# A nanobody against a DUF4406 domain-containing protein

The starting design was a nanobody that met its target, a DUF4406 domain-containing protein, with all three CDR loops and part of its framework. Every structure and change in binding described here was computed by a prediction model, not measured.

Target sequence: MIKLDPTKMYYLSHPCTSMGTMAENKNHEQECADDILGSQEGVSYRSRPWKNKIKLVRPLTLIPECMPGYEAMKRCMLILASCDAIVMCGDWKQSEGCKMELQAAKANGLEVLYYEQVVKD

Starting nanobody, numbered sequentially rather than by an antibody scheme: EVQLVESGGGLVQPGGSLRLSCAASGFTDDYAMWSWVRQAPGKGLEWIGRINSTGTTAYNPSLQSLVTISRDNSKNTLYLQMNSLRAEDTATYYCARLSFEDGKPKYYWGQGTTVTVSS

Computed backbone of the complex, before any changes:
Amino acid sequence: MIKLDPTKMYYLSHPCTSMGTMAENKNHEQECADDILGSQEGVSYRSRPWKNKIKLVRPLTLIPECMPGYEAMKRCMLILASCDAIVMCGDWKQSEGCKMELQAAKANGLEVLYYEQVVKD
Amino acid sequence: EVQLVESGGGLVQPGGSLRLSCAASGFTDDYAMWSWVRQAPGKGLEWIGRINSTGTTAYNPSLQSLVTISRDNSKNTLYLQMNSLRAEDTATYYCARLSFEDGKPKYYWGQGTTVTVSS
């Protein structure tokens, strides 16, 4: 399991509408976020617990529901560029939005991580 | 209430240099990521670079030899130094801040400052 750095911001890339319903994808994205945080924050760093919290940036909670489109994607790309790393989650290989985010992350010098690398089995 | 205010834009000749500032107020978090983005007339948004809370920077590879991002935490101000300016650098320049507030990420955007590179 790769340990995440609490001083960095991690963009959580997960399908929104291209792989099932919006509600199903939001629920699965929430589960991915909970799994990541549970795996990473279970090794608590005690000196400043509030300051050691892993910073997951979750675009499905930052962008209005049912607003996927070129404008929503532009907003996501700017948010992504403001992060240190991307974490690929869900069936991302079959999501055009996730593939675009991965390409942008590489172009903007983000660290590329995958869900399986940052959660416990 | 939080604010990001860009300044320092204006008219500059090709080959010139310019320093933009972004003053932030109302933010309480220490872990913010600050970024510079620009939009040329009739074009899409273009990411310039970012600086994290520890001072580590990353830049758009096509711009990295021309730009430097810095921050002054005592003044809560972000800077963009641009050198060797060309007509294609004419754009509105925005600062952006990704902050964590109440355990939630929030993304803030300034109103922009316009740079015109012209003879």

Framework residues V37, L45 and W109 gathered around the target's helical L78, while S35, W47 and R50 met the end of that helix near target S82. CDR3 covered target M9 and the K55–V57 strand, and D30 in CDR1 paired with target K51. This design was the first baseline.

## The CDR loops around target M9

The design L98->Y/F100->Q changed two CDR3 residues that both lay against target M9 and V57. It was expected to be a far weaker binder. The model could not place it reliably, perhaps because tyrosine crowded a snug site or glutamine gave up nonpolar contact.

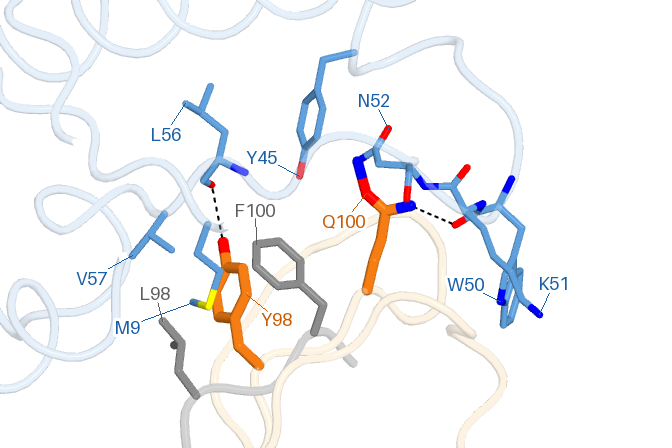
L98->Y/F100->Q is shown near target M9, W50 and V57, with old side chains gray, new ones orange and target residues blue. Here and below, any dashes link polar atoms that lie close in one sampled model; the text goes by what most predictions agree on, which may be fewer bonds.

Y31->R/R50->H/L98->G replaced a ring resting on target K51 and K55, an arginine hydrogen-bonded to the backbone of target A81, C83 and N108, and the same leucine. A much weaker binder was expected. No dependable pose emerged; histidine's shorter reach and glycine's missing side chain may both have contributed.

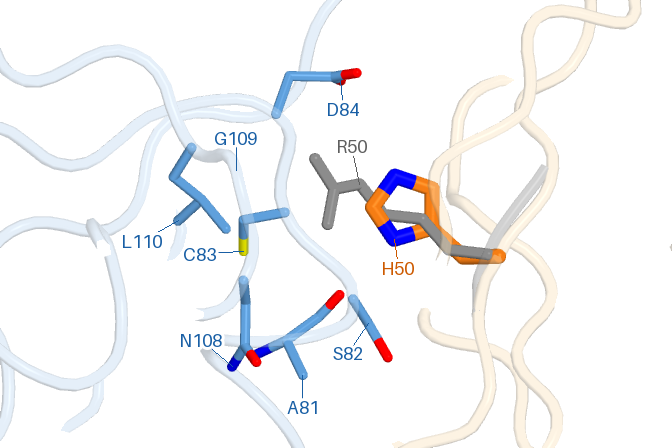
R50->H is laid onto the earlier pose beside target A81, C83 and N108.

In M33->F/P105->I, the old methionine had touched target S82, and the proline target V57 and L62. This design was expected to be a stronger binder and became the baseline. F33 lay against target M9 and D84, and I105 against target M9, K55 and V57, suggesting better burial of the target's methionine. Nearby, S35 lost its hydrogen bond to target S82 and W47 gained one, while R50 now bonded to that serine's backbone and formed a salt bridge with target D84.

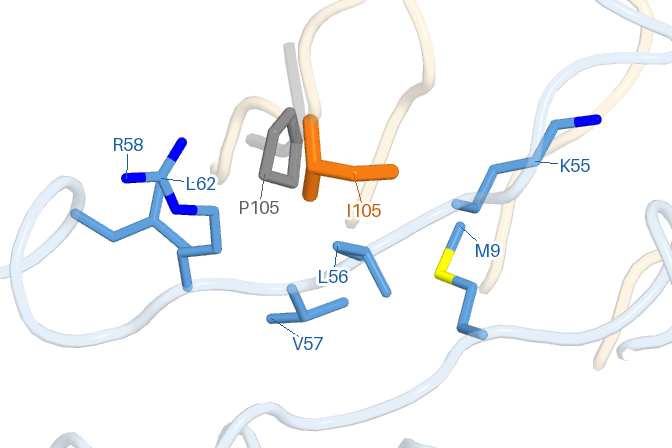
P105->I appears beside target M9, K55, V57 and L62.

## The target's helix end and W50 loop

R50->Q/F100->Q removed that arginine along with a ring that now lay on target W50, K53 and K55. The expectation was a far weaker binder, and its placement was uncertain. Glutamine could supply neither the charge for a salt bridge nor an aromatic face, so either loss may have mattered.

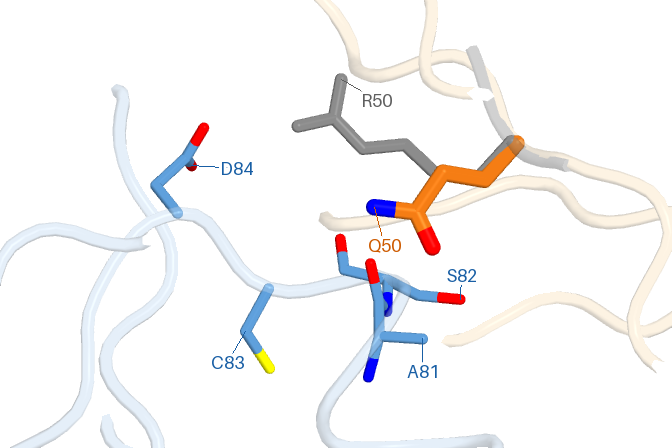
R50->Q is overlaid on the earlier pose near target S82 and D84.

Y31->V/F100->W/G103->W altered both rings touching target W50, plus a CDR3 glycine with no lasting contact. The design was expected to be a weaker binder. V31 and W103 found no steady partner, and W100 kept target W50 and K55 but not K53. Extra bulk apparently failed to replace the lost packing.

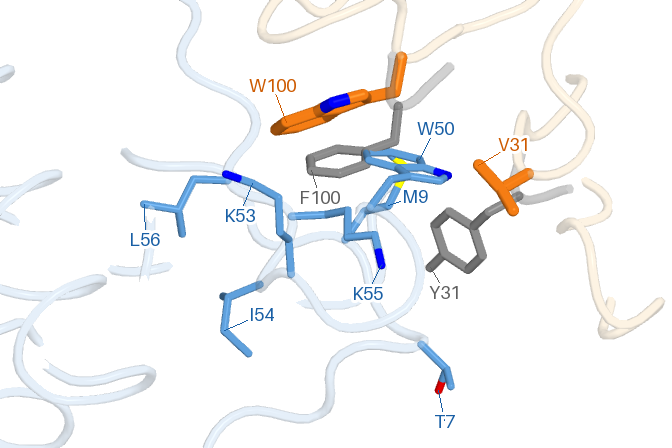
F100->W and Y31->V are drawn with target W50, K53 and K55.

G103->E/Y107->Q changed the same glycine and a CDR3 tyrosine lying on target I79. Here a much weaker binder was expected. With no reliable pose to inspect, lost cover over that isoleucine was only a possible explanation.

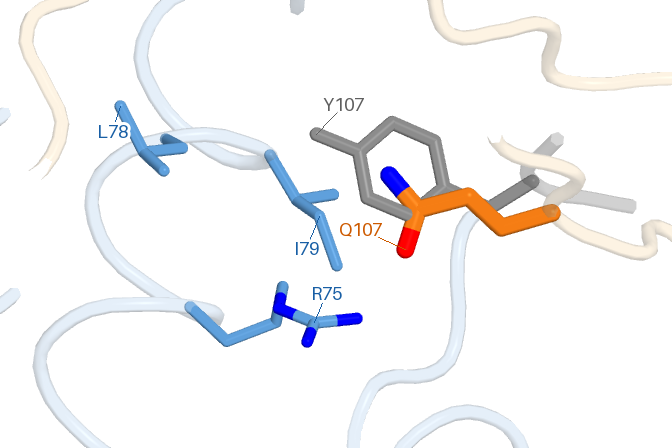
Y107->Q is shown by target R75, L78 and I79.

Y31->R/R50->Q/F100->Y revisited the two rings on target W50 and the arginine paired with target D84. It was expected to be a far weaker binder, and the model settled on no clear placement. Losing the salt bridge may have hurt, as may adding a positive charge near the target's lysine-rich loop.

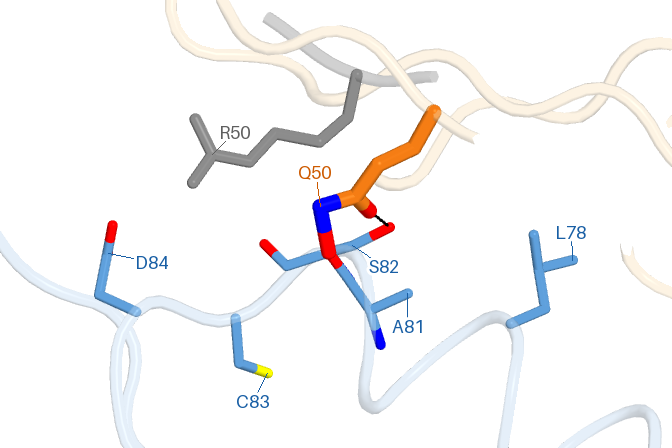
R50->Q appears with target A81, S82 and D84.

Y31->W/Y107->F exchanged the tyrosines on target W50 and I79 for other aromatics. The result was expected to be a much weaker binder. The nanobody shifted: F107 lay on target L78 and I79, but W31 only grazed target K51 and K55, and W47 and R50 lost their hydrogen bonds to target S82. The larger ring at 31 may have fitted poorly.

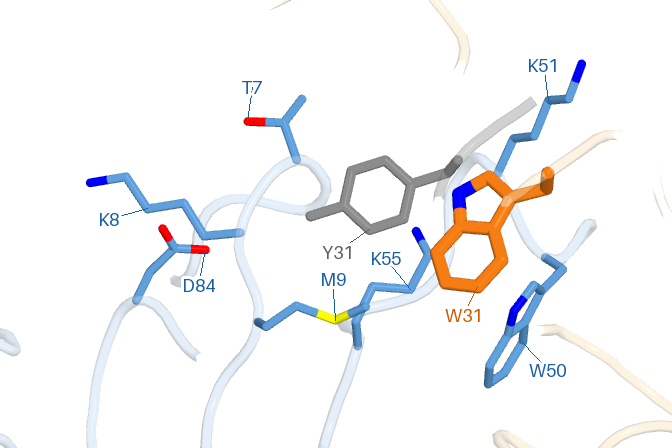
Y31->W is shown among target W50, K51 and K55.

D30->E/K106->N lengthened a CDR1 acid resting on target W50 and replaced a CDR3 lysine that brushed target L62. Predicted binding was essentially unchanged, and the baseline stayed. Each new side chain lightly touched the same partner, suggesting peripheral positions.

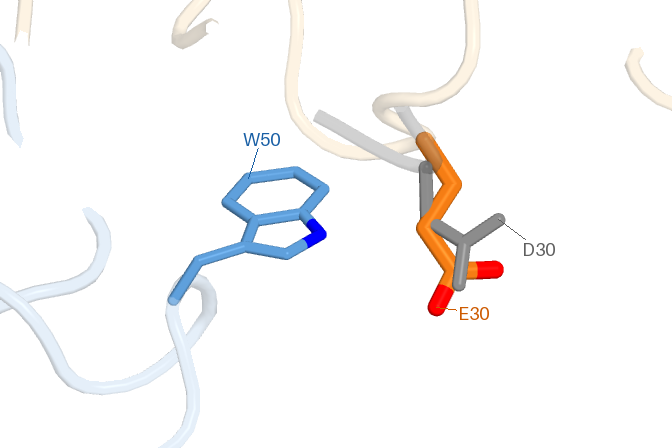
D30->E is drawn next to target W50.

Y31->L/L98->W/F100->D changed both rings on target W50 and the leucine against target M9 and I79. A weaker binder was expected. L31 kept its partner and W98 additionally reached target V57, L62 and S82, but I105 lost target M9 and V57, and D100 touched only target W50. The new tryptophan may have gained contacts at its neighbor's expense, while the acid found no partner among the target's lysines.

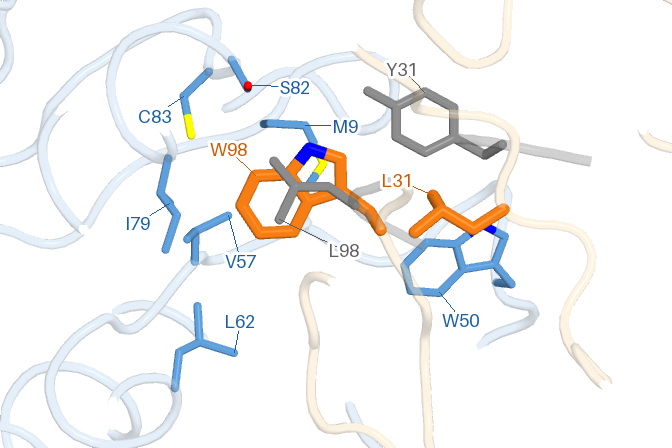
L98->W and Y31->L appear with target M9, W50, V57 and I79.

## The rim and CDR1

In A58->K/F100->Y/G103->E, the CDR2 alanine and CDR3 glycine had lacked steady contacts, while F100 lay on target W50, K53 and K55. Expected to be a stronger binder, this design became the baseline. K58 hydrogen-bonded to the backbone of target A81, C83 and N108, Y100 kept the ring's contacts, and E103 just reached target K53. Lysine suits the exposed carbonyls at a helix end, and glutamate a positive loop, though no swap could be credited alone.

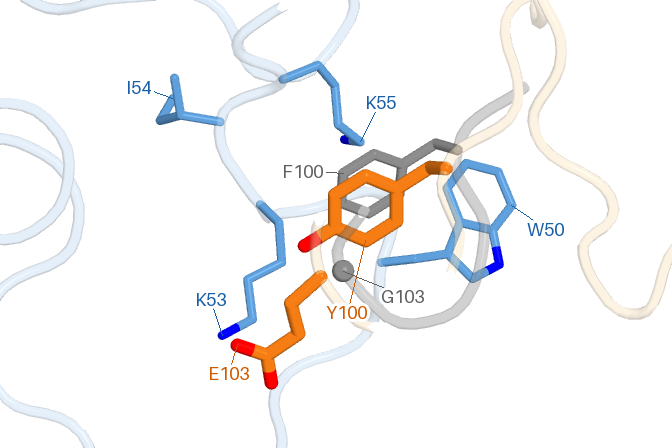
F100->Y and G103->E are shown beside target W50, K53 and K55.

D29->E/W34->M/T56->S changed CDR1 and CDR2 residues that had no steady hold on the target. The design was expected to be a stronger binder, and all three swaps were carried forward. E29 only grazed target W50, and M34 and S56 made no lasting contact, so their contacts did not explain the gain.

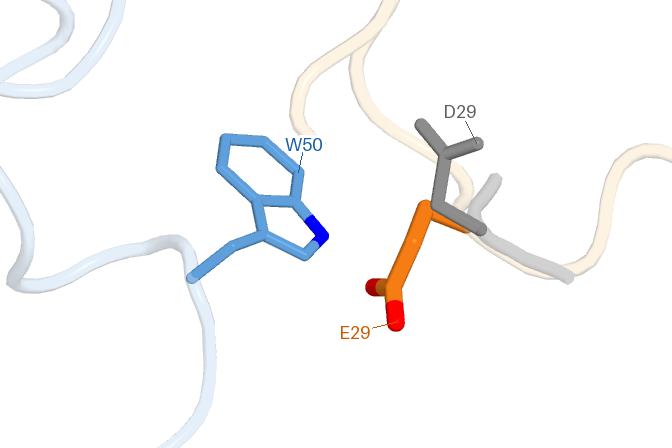
D29->E appears near target W50.

D30->L/Y31->K replaced an acid on target W50 and a tyrosine that, in this baseline, hydrogen-bonded to the backbone of target T7 and K8 while nestling among target T7, M9, W50 and K55. A far weaker binder was expected. L30 lost steady contact, K31 merely brushed target W50, and a salt bridge from E103 to target K53 disappeared. F33 and Y100 also lost contacts, suggesting that the tyrosine had helped position them.

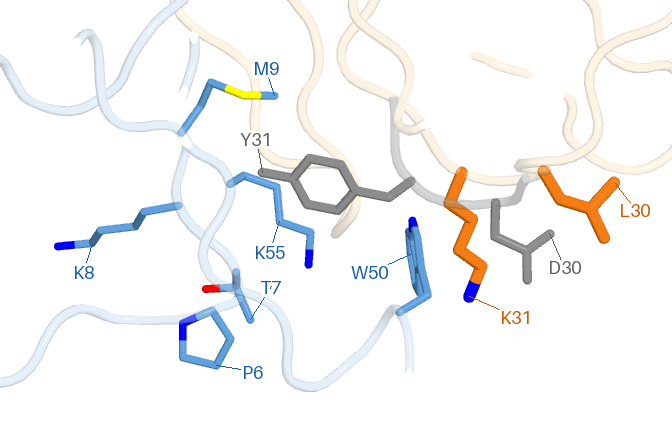
Y31->K and D30->L are drawn with target T7, K8, M9 and W50.

S35->T/R50->L/I105->T altered a serine grazing target S82, the arginine on target S82 and D84, and the isoleucine covering target M9 and the K55–V57 strand. This was expected to be a much weaker binder and could not be placed with confidence. Leucine where a charge had paired, and threonine on a largely nonpolar patch, were both plausible causes.

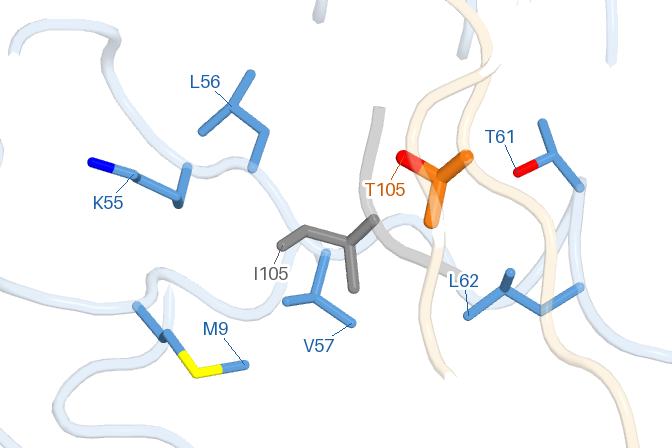
I105->T is shown against target M9, K55, L56 and V57.

E29->L/Y31->F/S53->G removed the hydroxyl of the tyrosine bonded to target T7 and K8, and changed residues lightly touching target W50 and T7. The expectation was a far weaker binder. The pose moved, none of the new residues held a steady contact, and W47 left target S82. The hydroxyl may have anchored CDR1, although glycine could also have loosened CDR2.

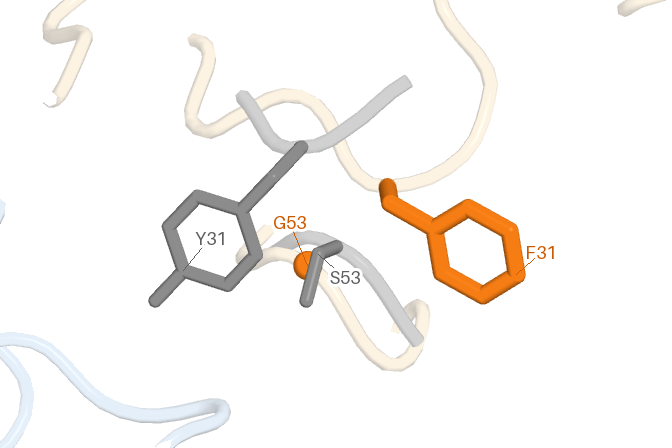
Y31->F and S53->G are shown with the old binder laid onto the new pose and no target residue close enough to draw.

## CDR3 and CDR2 across the strand and helix

Y100->F/K106->R/Y107->N changed the ring on target W50, K53 and K55, the lysine near target L62, and the tyrosine on target I79. It was expected to be about as strong a binder as the baseline, which was retained. F100 and R106 kept the same partners, and N107 touched target L62 and I79. In this setting, neither the hydroxyl at 100 nor the ring at 107 seemed essential.

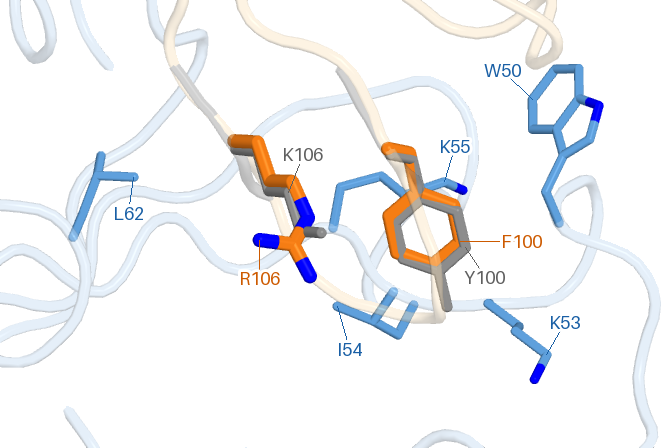
Y100->F and K106->R appear with target W50, K53, K55 and L62.

R50->Y/Y100->S replaced the arginine paired with target D84 and the ring spanning target W50, K53 and K55. A much weaker binder was expected. In a shifted pose, Y50 offered target D84 a hydrogen bond instead of a salt bridge, S100 kept only target W50, and Y31 lost its bonds to target T7 and K8. Losing charge and aromatic surface together probably unseated the nanobody.

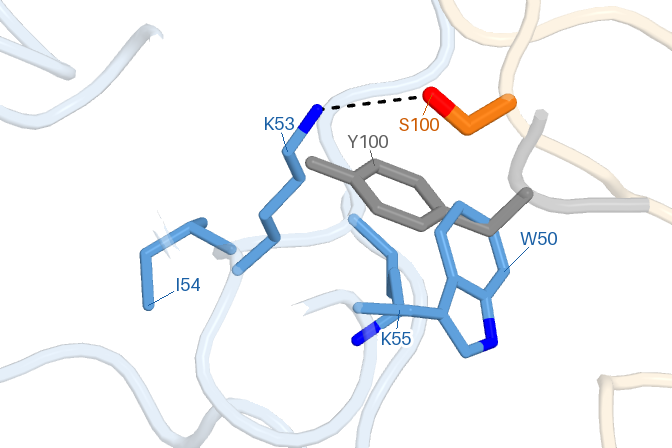
Y100->S is drawn beside target W50, K53 and K55.

R50->K/K58->P/Y107->L changed the same arginine, the lysine bonded to the backbone of target A81 and C83, and the tyrosine on target I79. It was expected to be a far weaker binder, with no trustworthy pose. Lysine kept the charge at 50 but lacked arginine's broad hydrogen-bonding group, and proline could donate no hydrogen bond; either might have been responsible.

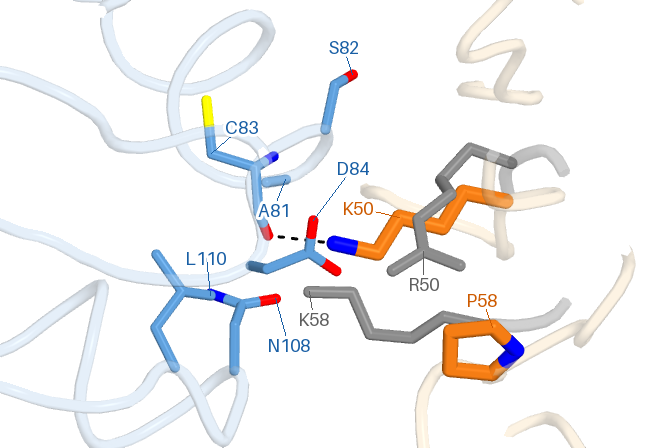
R50->K and K58->P are shown near target A81, S82, C83 and D84.

## What the target wants from a binder

The best design carried D29->E/M33->F/W34->M/T56->S/A58->K/F100->Y/G103->E/P105->I and was expected to be a far stronger binder than the start, with a confidently modelled interface.

Final nanobody: EVQLVESGGGLVQPGGSLRLSCAASGFTEDYAFMSWVRQAPGKGLEWIGRINSTGSTKYNPSLQSLVTISRDNSKNTLYLQMNSLRAEDTATYYCARLSYEDEKIKYYWGQGTTVTVSS

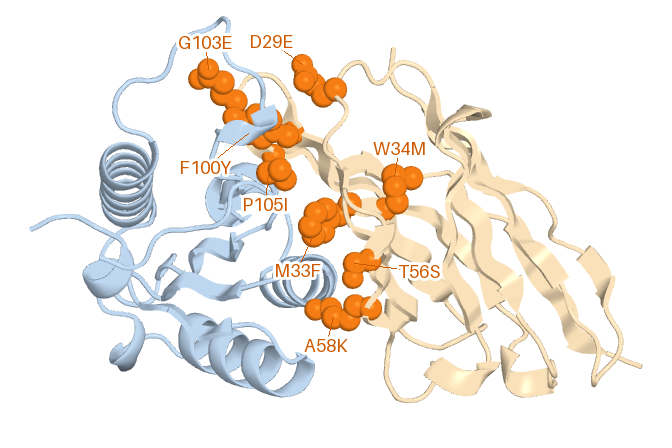
The whole final complex shows the target in pale blue, the binder in pale orange and side chains that differ from the start as orange spheres.

The predictions favored nonpolar packing flanked by well-placed polar groups, although swaps always came in combination and individual roles remained inferences. Hydrophobic F33, L98 and I105 surrounded target M9, and the unchanged framework covered target L78. At the helix end, the preference was for long, positive hydrogen-bond donors: R50 for target S82 and D84, and K58 for the target backbone. Tyrosine at 31 supplied both packing and bonds to target T7 and K8. Tyrosine or phenylalanine at 100 suited target W50, K53 and K55, with E103 beside target K53.

The predictions disfavored every design that replaced R50, Y31 or L98, even with close relatives such as lysine at 50 or phenylalanine at 31. They also went against designs with a nonaromatic polar residue or tryptophan at 100. Binder positions 30 and 106, and in one combination 107, appeared to leave more room for change.